# Designing a minibinder against a beta flower protein

The target is the 4-fold beta flower domain-containing protein from Bacteria division WOR-3.

Target sequence: MTGDLPIYDKFGTAQYRLCDLVFYDYQGKPRGFLVGEAVYDIRGQHRGFYKSYVMRDRMGMVIGFAEGARIEGMTLPLVNIPSVPYRNLPAPEPPPDCNHKDCREGPPKWSMMPLGNMLVL

Starting binder: QPLSKPLLRRLYDVLYYFYEEMDEAVEAGDDEGAERVRRRLVRALRRQRRGATEEERFKYDYLIYMAEEADLEDLAELMEEYILFFKAVINA

The two are predicted to dock like this:
């Protein structure tokens, strides 16, 4: 319960929860990993970045945010605070090729990819 | 607002047209060939953008940014990701 950080999409809807360097969905299923500032899906594919409460796609455009995010040039939506799942399912270890990558900061615009699709493609 | 299916079809078609050639060039380490495909992709996107509505132009601008700014290996992967994403939305 404590330590879950909701990640909201451009409509203010939470799609993932960051807990102990793992991104979970709202059914408690692990969907990705945070390695430094790099975000990988469960298969080890690099999908973007997370830094300073902002999720970015691989081109550095904003795809999601956590409470506390500030992005010059963007107005973030009001959020719908979700109920958290009772338990998380066990997360596997990140695949061995998931290396740190420095966050790419692109223009202050929303990604074409919806946040909900980021970790389940 | 959801993207229109006709727009998504056009975006899918342009990426799909260039994807195999890009992927083959990148896998072969043919940097000159991959750069030629990148330039052709950007030109095709810009041609379509000229005829696009204001709403549609934002989507073309994203793909042009992607095509111009991604490293060649990343670009091939990103093209595949968007091809799959557009296909999934079109068929939904």
């Amino acid at each position: 319960m404590t330590g879950d950080l909701p990640i909201y999409d451009k409509f203010g809807t939470a799609q993932y929860r960051l807990c102990d360097l793992v991104f979970y969905d709202y059914q408690g299923k692990p969907r990705g990993f945070l390695v430094g500032e790099a975000v990988y899906d469960i298969r080890g594919q690099h999908r973007g970045f997370y830094k300073s409460y902002v999720m970015r796609d691989r081109m550095g455009m904003v795809i999601g945010f956590a409470e506390g995010a500030r992005i010059e040039g963007m107005t973030l939506p009001l959020v719908n605070i979700p109920s958290v799942p009772y338990r998380n399912l066990p997360a596997p270890e990140p695949p061995p090729d998931c290396n740190h990558k420095d966050c790419r900061e692109g223009p202050p615009k929303w990604s074409m990819m919806p946040l909900g699709n980021m970790l389940v493609l | 607002q959801p993207l229109s299916k006709p727009l998504l079809r056009r975006l899918y078609d342009v990426l799909y047209y260039f994807y195999e050639e890009m992927d083959e060039a990148v896998e072969a380490g043919d940097d000159e060939g991959a750069e030629r495909v990148r330039r052709r992709l950007v030109r095709a996107l810009r041609r379509q953008r000229r005829g696009a509505t204001e709403e549609e132009r934002f989507k073309y601008d994203y793909l042009i940014y992607m095509a111009e700014e991604a490293d060649l290996e990343d670009l091939a992967e990103l093209m595949e990701e968007y091809i799959l994403f557009f296909k999934a939305v079109i068929n939904a």

Every structure and effect we discuss comes from a prediction model, not an experiment, and real binding may differ.

## 1. Y82F, F85L and F86W

We begin on binder helix 4 with Y82F, F85L and F86W. Tyr82 rests against target Met112 and Met113, Phe85 against Met113, Pro114 and Asn117, and Phe86 against Met112.

The variant is predicted to be very damaging, so the starting design remains our parent, the design we build on. Positions 82 and 86 keep their partners, but Leu85 reaches only Pro114. Lost coverage may matter, as may the bulk of Trp86.

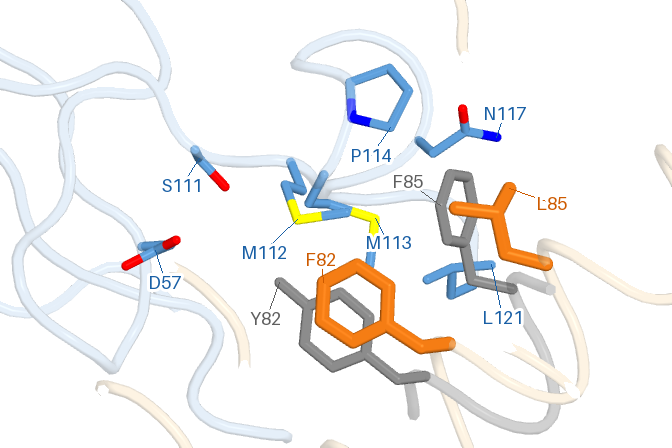
F85L and Y82F near target Met112, Met113 and Pro114, with old side chains gray, new ones orange and target residues blue. In every panel, a dashed line is a polar contact in that particular model; only those that persist from model to model count as bonds in the text.

## 2. D74T and F85Y

Now take D74T with F85Y. Binder Asp74 forms a salt bridge with target Arg58, and Phe85 covers the patch around Pro114.

This pair is predicted to be tolerated, with no clear gain, and we keep the parent. Thr74 only grazes Arg58, while Tyr85 retains the old ring's contacts. The bridge may be dispensable, or the two effects may cancel.

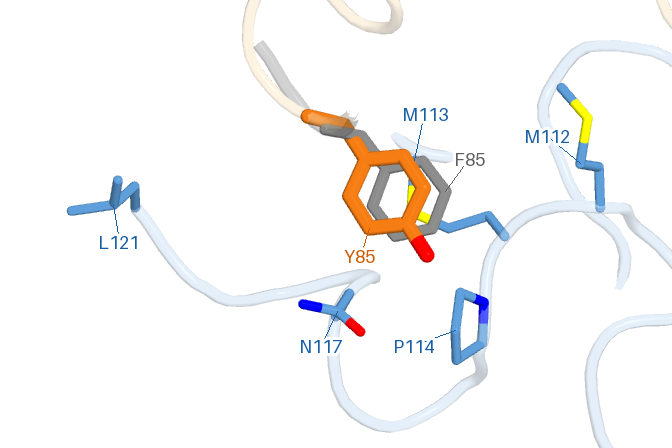
F85Y beside target Met113, Pro114 and Asn117.

## 3. K59N, L84K and F85Y

F85Y returns, this time with K59N and L84K. Binder Lys59 lies against target Met112, Leu84 has no stable contact with the target, and Phe85 sits as before.

The combination is predicted to be advantageous, and it becomes the parent. Asn59 and Tyr85 keep the same partners, Lys84 stays clear, and binder Phe58 now joins the packing around Met112. A snugger fit around that methionine could explain the gain, though we cannot credit any one mutation.

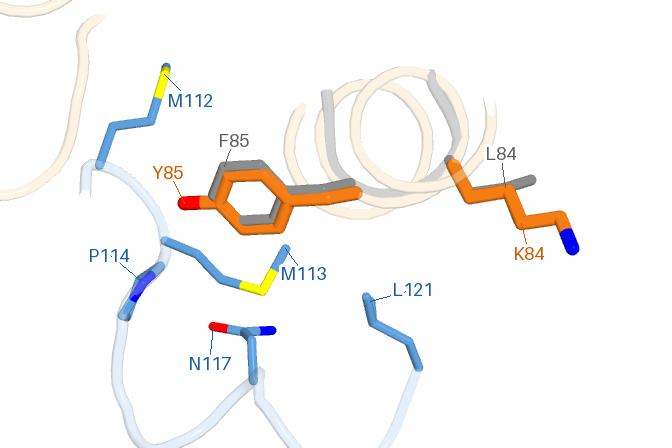
F85Y and L84K, with target Met113, Pro114 and Asn117.

## 4. Y65W and A70M

Next come Y65W and A70M. On binder helix 3, Tyr65 packs against target Met59, Met61 and Pro107 and hydrogen-bonds to the Met59 backbone. Ala70, in the following loop, also touches Met59.

The model predicts a damaging effect, and we drop both. Trp65 keeps the packing without the hydrogen bond. Met70 reaches target Arg104, but binder Glu69 loses its backbone hydrogen bond to that arginine. Although binder Tyr62 gains contacts with target Met59 and Ser111, the larger side chains may fit this edge poorly.

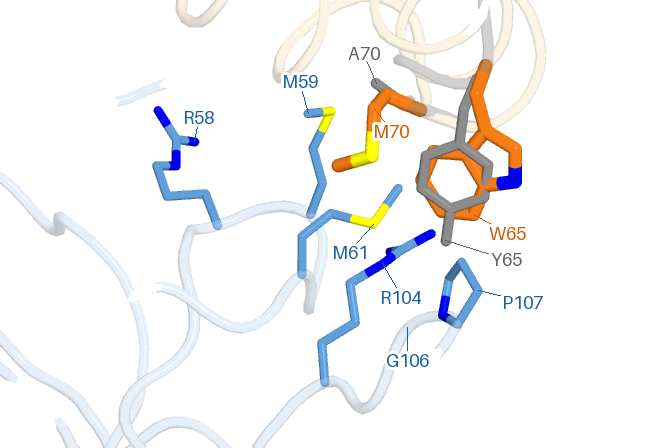
Y65W and A70M among target Met59, Met61, Arg104 and Pro107.

## 5. L11A and L63Y

Consider L11A with L63Y. Binder Leu11, on helix 1, just brushes target Met112, while Leu63, on helix 3, packs against it.

These mutations are predicted to be severely damaging and are set aside. The model cannot place the binder reliably, so we have no new contacts to read. Tyrosine may crowd Met112, or alanine may leave a gap between the binder's helices.

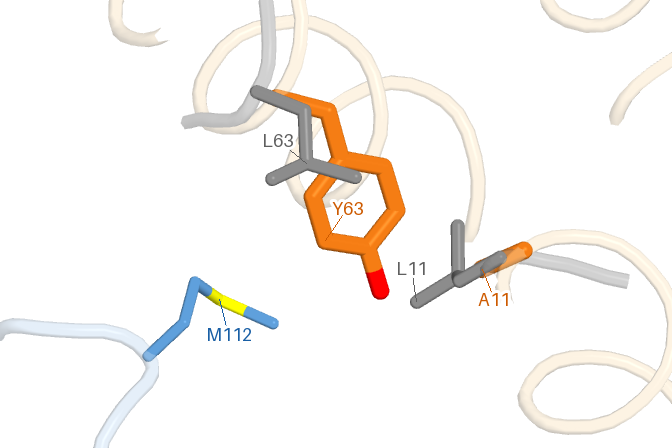
L63Y and L11A near target Met112.

## 6. M66W

M66W acts alone, replacing a binder methionine that nestles against target Met59.

It is predicted to be highly damaging, and the parent stands. Trp66 still touches Met59, and binder Tyr62 gains a hydrogen bond to target Ser111. However, binder Phe58 leaves target Met112, and Glu69 loses its bond to target Arg104. A broad, rigid ring probably shifts helix 3 where flexible methionine can adapt.

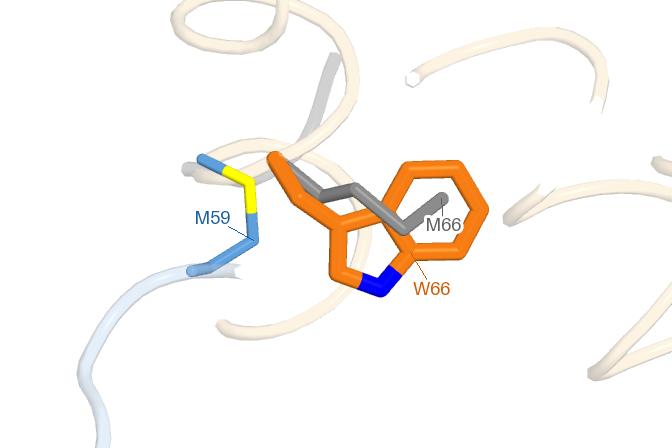
M66W against target Met59.

## 7. E69Q

With E69Q we remove the charge from binder Glu69, whose backbone hydrogen-bonds to target Arg104.

The prediction is that this is tolerated, and we stay with the parent. Gln69 makes the same bond, as we might expect when the main chain supplies it. Binder Tyr65 loses its hydrogen bond to target Met59 at no evident cost.

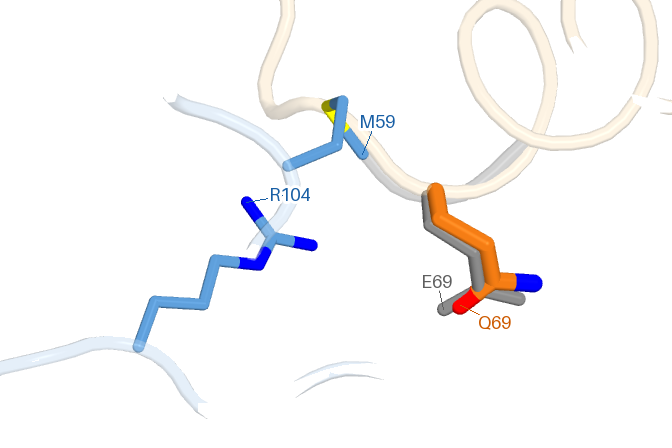
E69Q near target Arg104 and Met59.

## 8. L3A and F58Y

Here we pair L3A with F58Y. Both old binder residues meet target Met112, Leu3 only faintly and Phe58 by packing its ring there.

The variant is predicted to be neutral and is not retained. Ala3 has no lasting contact, and Tyr58 trades Met112 for a hydrogen bond to the backbone of target Trp110. That looks like an even exchange.

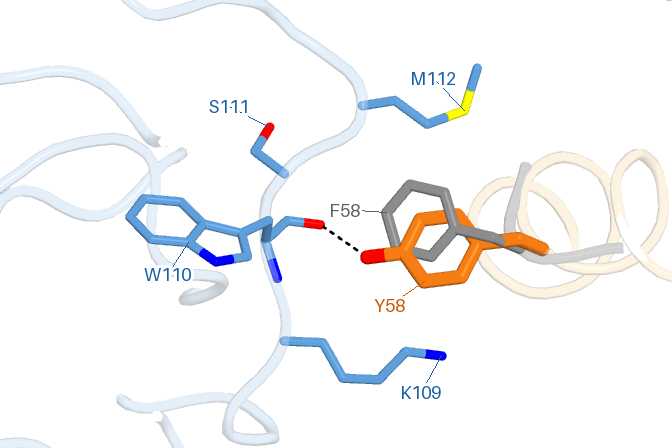
F58Y beside target Trp110 and Met112.

## 9. L78V and F86A

Back on helix 4, we try L78V and F86A. Binder Leu78 leans on target Arg58 and Met59, and Phe86 on Met112.

A strongly damaging effect is predicted, so neither goes forward. No reliable bound arrangement emerges. Both mutations remove nonpolar bulk, plausibly loosening the helix at two places at once.

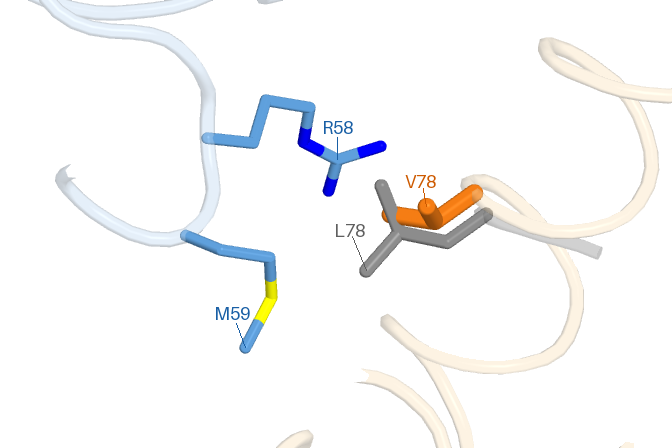
L78V beside target Arg58 and Met59.

## 10. Y65I

Y65I removes the binder ring that spans target Met59, Met61 and Pro107 and hydrogen-bonds to the Met59 backbone.

Even alone, it is predicted to be very damaging, and we keep tyrosine. The binder's position becomes uncertain. Isoleucine is hydrophobic too, but its short, branched shape probably cannot cover this surface as a flat ring does.

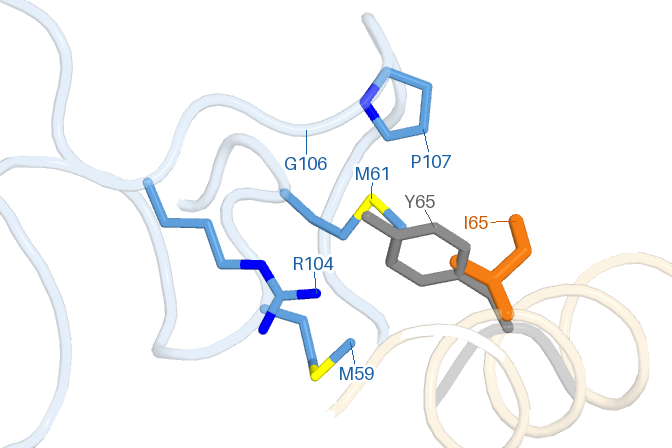
Y65I among target Met59, Met61 and Pro107.

## 11. L78I

L78I changes the branching of binder Leu78, which touches target Arg58 and Met59.

We get a prediction of a tolerated change, leaving the parent in place. Ile78 holds Arg58 but lets go of Met59. Binder Glu81 adds packing against target Arg47, while Phe58 slips off target Met112. Keeping the same nonpolar volume seems sufficient here.

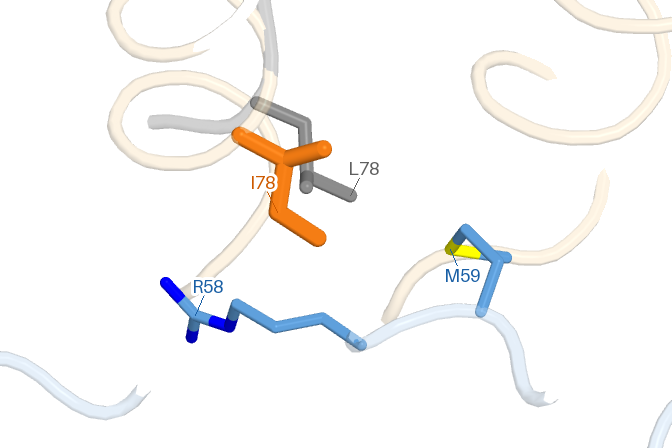
L78I next to target Arg58 and Met59.

## 12. E81L

One turn along helix 4 is E81L. Binder Glu81 forms salt bridges with target Arg47 and Arg58.

This mutation is predicted to be advantageous, giving us a new parent. Leu81 gives up the bridges and packs against target Met113 and Leu121, while binder Tyr65 loses its hydrogen bond to target Met59. Why might that pay? Exposed salt bridges compete with water and often contribute little, whereas leucine can extend the neighbouring hydrophobic patch.

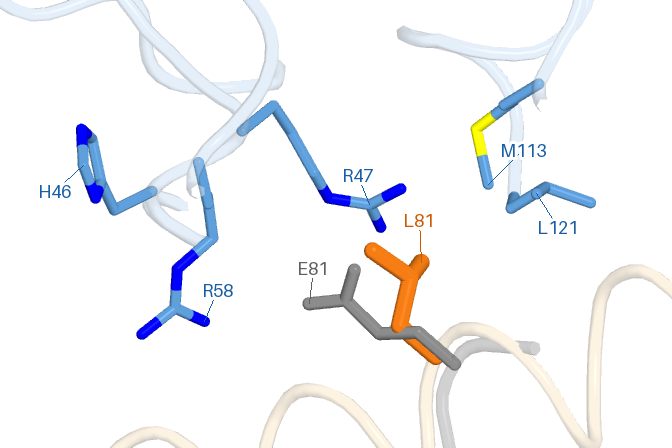
E81L among target Arg47, Arg58, Met113 and Leu121.

## 13. N59P, Y82D and F86A

We now combine N59P, Y82D and F86A. All three old binder residues touch target Met112, and Tyr82 also meets Met113.

The result is predicted to be severely damaging, and we discard it. The model finds no convincing complex. Likely causes include the loss of aromatic cover, a charge beside the methionines, and a proline disturbing helix 3.

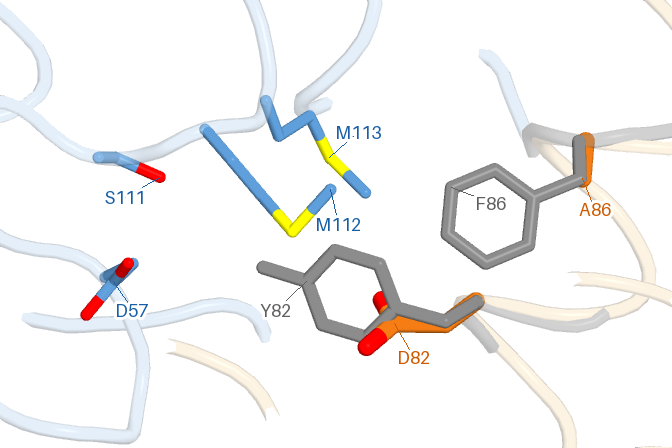
Y82D and F86A, laid onto the parent's pose, near target Met112 and Met113.

## 14. L63R and F86Y

L63R and F86Y alter binder Leu63 and Phe86, which meet target Met112 from different helices.

Together they are predicted to be highly damaging, so the parent is unchanged. We cannot trust any placement of the binder. Both add polar groups that may be costly to bury around methionine, though we cannot separate their effects.

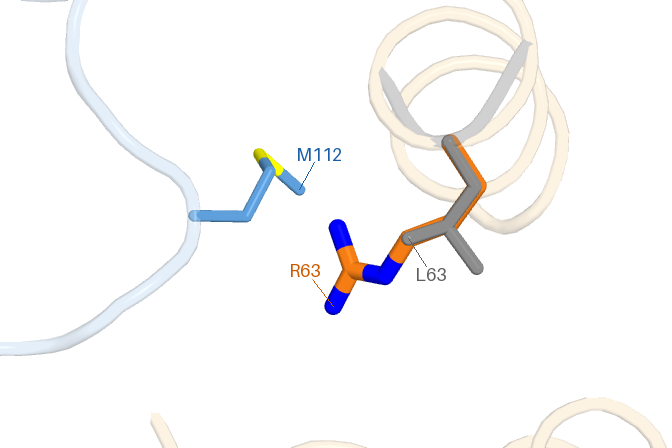
L63R near target Met112.

## 15. Q1S and L8A

Q1S and L8A take us to the binder's N-terminal end, where neither Gln1 nor Leu8 holds a steady contact with the target.

The pair is predicted to be advantageous and is carried into the parent. Ser1 and Ala8 also stay off the target, though binder Tyr62 gains packing against target Ser111. The contacts do not really explain this gain; it may be an indirect effect on the fold.

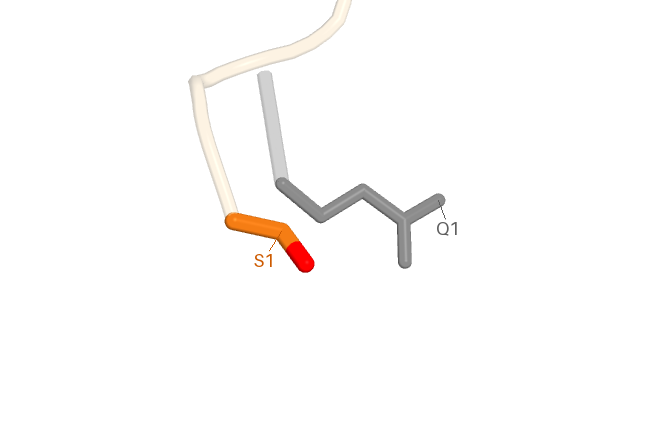
Q1S, with no target residue close enough to be drawn.

## 16. Y65F

Y65F takes the hydroxyl off binder Tyr65, which in this parent only packs against target Met59, Met61 and Pro107.

The model predicts that it is tolerated, and tyrosine stays. Phe65 keeps the same partners, although binder Glu69 loses its bond to target Arg104. Recalling isoleucine and tryptophan here, we can infer that a ring of this size matters more than the hydroxyl.

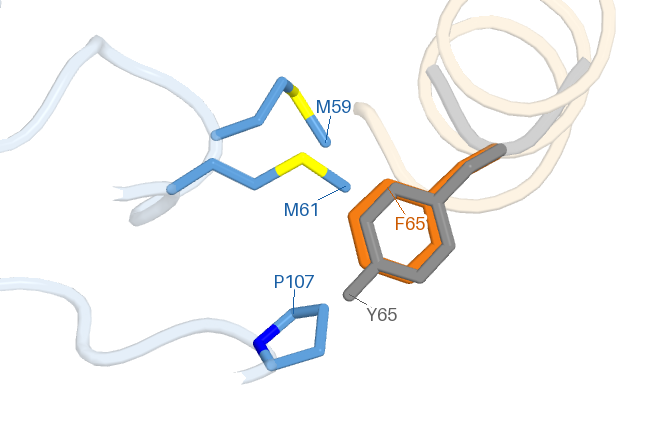
Y65F against target Met59, Met61 and Pro107.

## 17. Y62D and Y82F

Now we change two tyrosines, with Y62D and Y82F. Binder Tyr62 hydrogen-bonds to target Asp57 and packs against it, Met61, Ser111 and Met112. Tyr82 lies on target Met112 and Met113.

This variant is predicted to be damaging, and we leave it behind. Phe82 keeps its partners. Asp62 retains the methionines and forms a salt bridge with target Lys109, but loses Asp57 and Ser111. Binder Tyr85 gains target Met112, while Phe58 loses it and Leu78 loses target Met59. The new bridge probably cannot replace the ring, although Y82F may share responsibility.

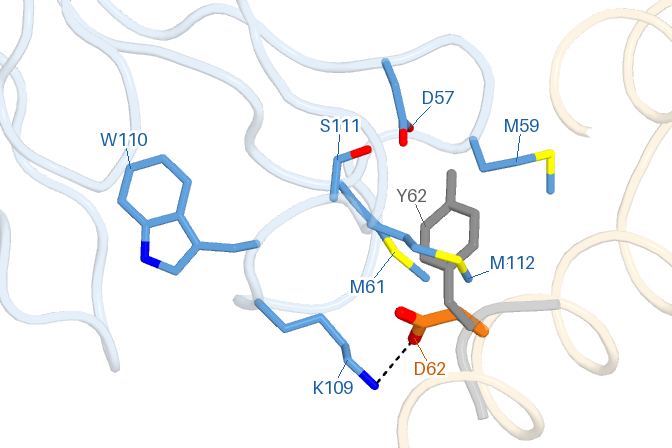
Y62D among target Asp57, Met61, Lys109 and Met112.

## 18. E69P, Y82E and Y85Q

Take E69P, Y82E and Y85Q together. The backbone of binder Glu69 bonds to target Arg104. Tyr82 covers target Met112 and Met113, and Tyr85 spans Met113, Pro114, Asn117 and Leu121.

The effect is predicted to be very damaging, and none is kept. No dependable complex is modelled. Polar side chains probably suit this largely nonpolar surface poorly, and proline may distort the end of helix 3.

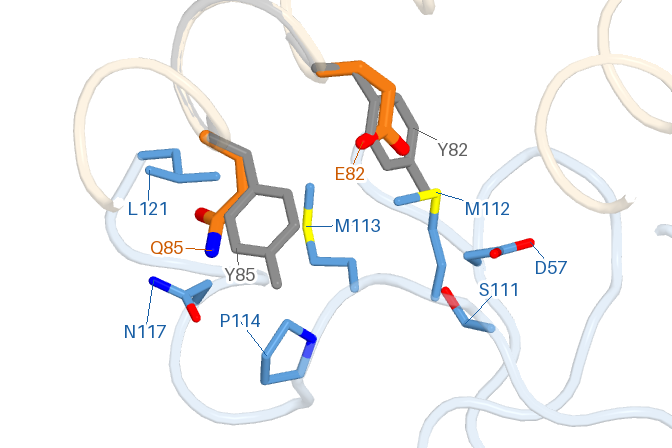
Y85Q and Y82E, laid onto the parent's pose, near target Met112, Met113 and Pro114.

## 19. E77Q

E77Q neutralizes binder Glu77, which forms a salt bridge with target Arg58.

It is predicted to be tolerated, without displacing the parent. Gln77 hydrogen-bonds to the same arginine, suggesting that a neutral polar partner serves about as well.

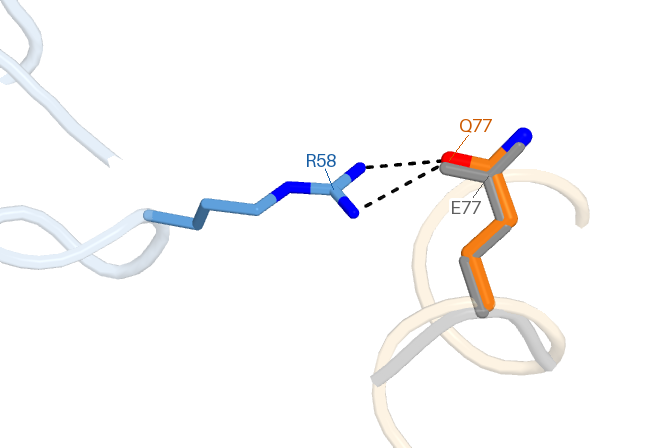
E77Q beside target Arg58.

## What this target wants

Our best design comes from variant 15 and carries Q1S, L8A, K59N, E81L, L84K and F85Y. It is predicted to be far better than the start, with a confidently modelled interface.

Final binder: SPLSKPLARRLYDVLYYFYEEMDEAVEAGDDEGAERVRRRLVRALRRQRRGATEEERFNYDYLIYMAEEADLEDLAELMELYIKYFKAVINA

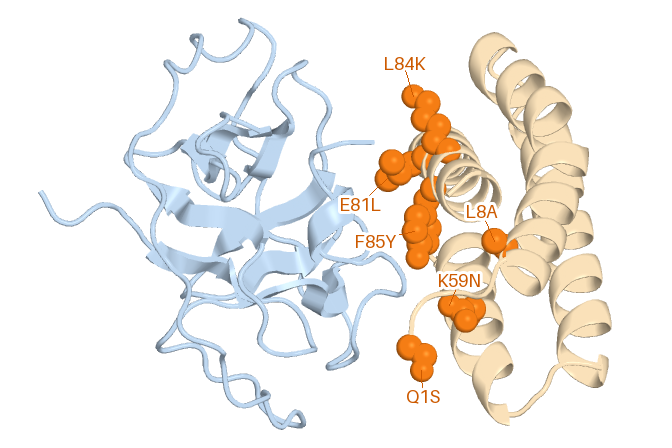
The final complex, with the target pale blue, the binder pale orange and the side chains that differ from the start as orange spheres.

The predictions favor a binder whose helices 3 and 4 cover the target's methionines. Around target Met112 and Met113, they favor keeping binder Tyr62, Leu63, Tyr82 and Phe86, with Phe58 and Asn59 alongside. They prefer leucine to glutamate at binder position 81 and appear to favor an aromatic ring at 85, over target Pro114. Because many of these positions change only in combinations, their individual importance remains uncertain.

Around target Met59, the predictions favor tyrosine or phenylalanine at binder position 65, methionine over tryptophan at 66, and leucine or isoleucine at 78. Charge seems negotiable at binder positions 69 and 77, and perhaps 74.

What they disfavor is shrinking the central hydrophobic side chains, placing charges against the methionines, or forcing in tryptophan. Helix prolines also appear only in variants that fare poorly. Above all, the model favors well-fitted nonpolar packing, even at the price of a salt bridge.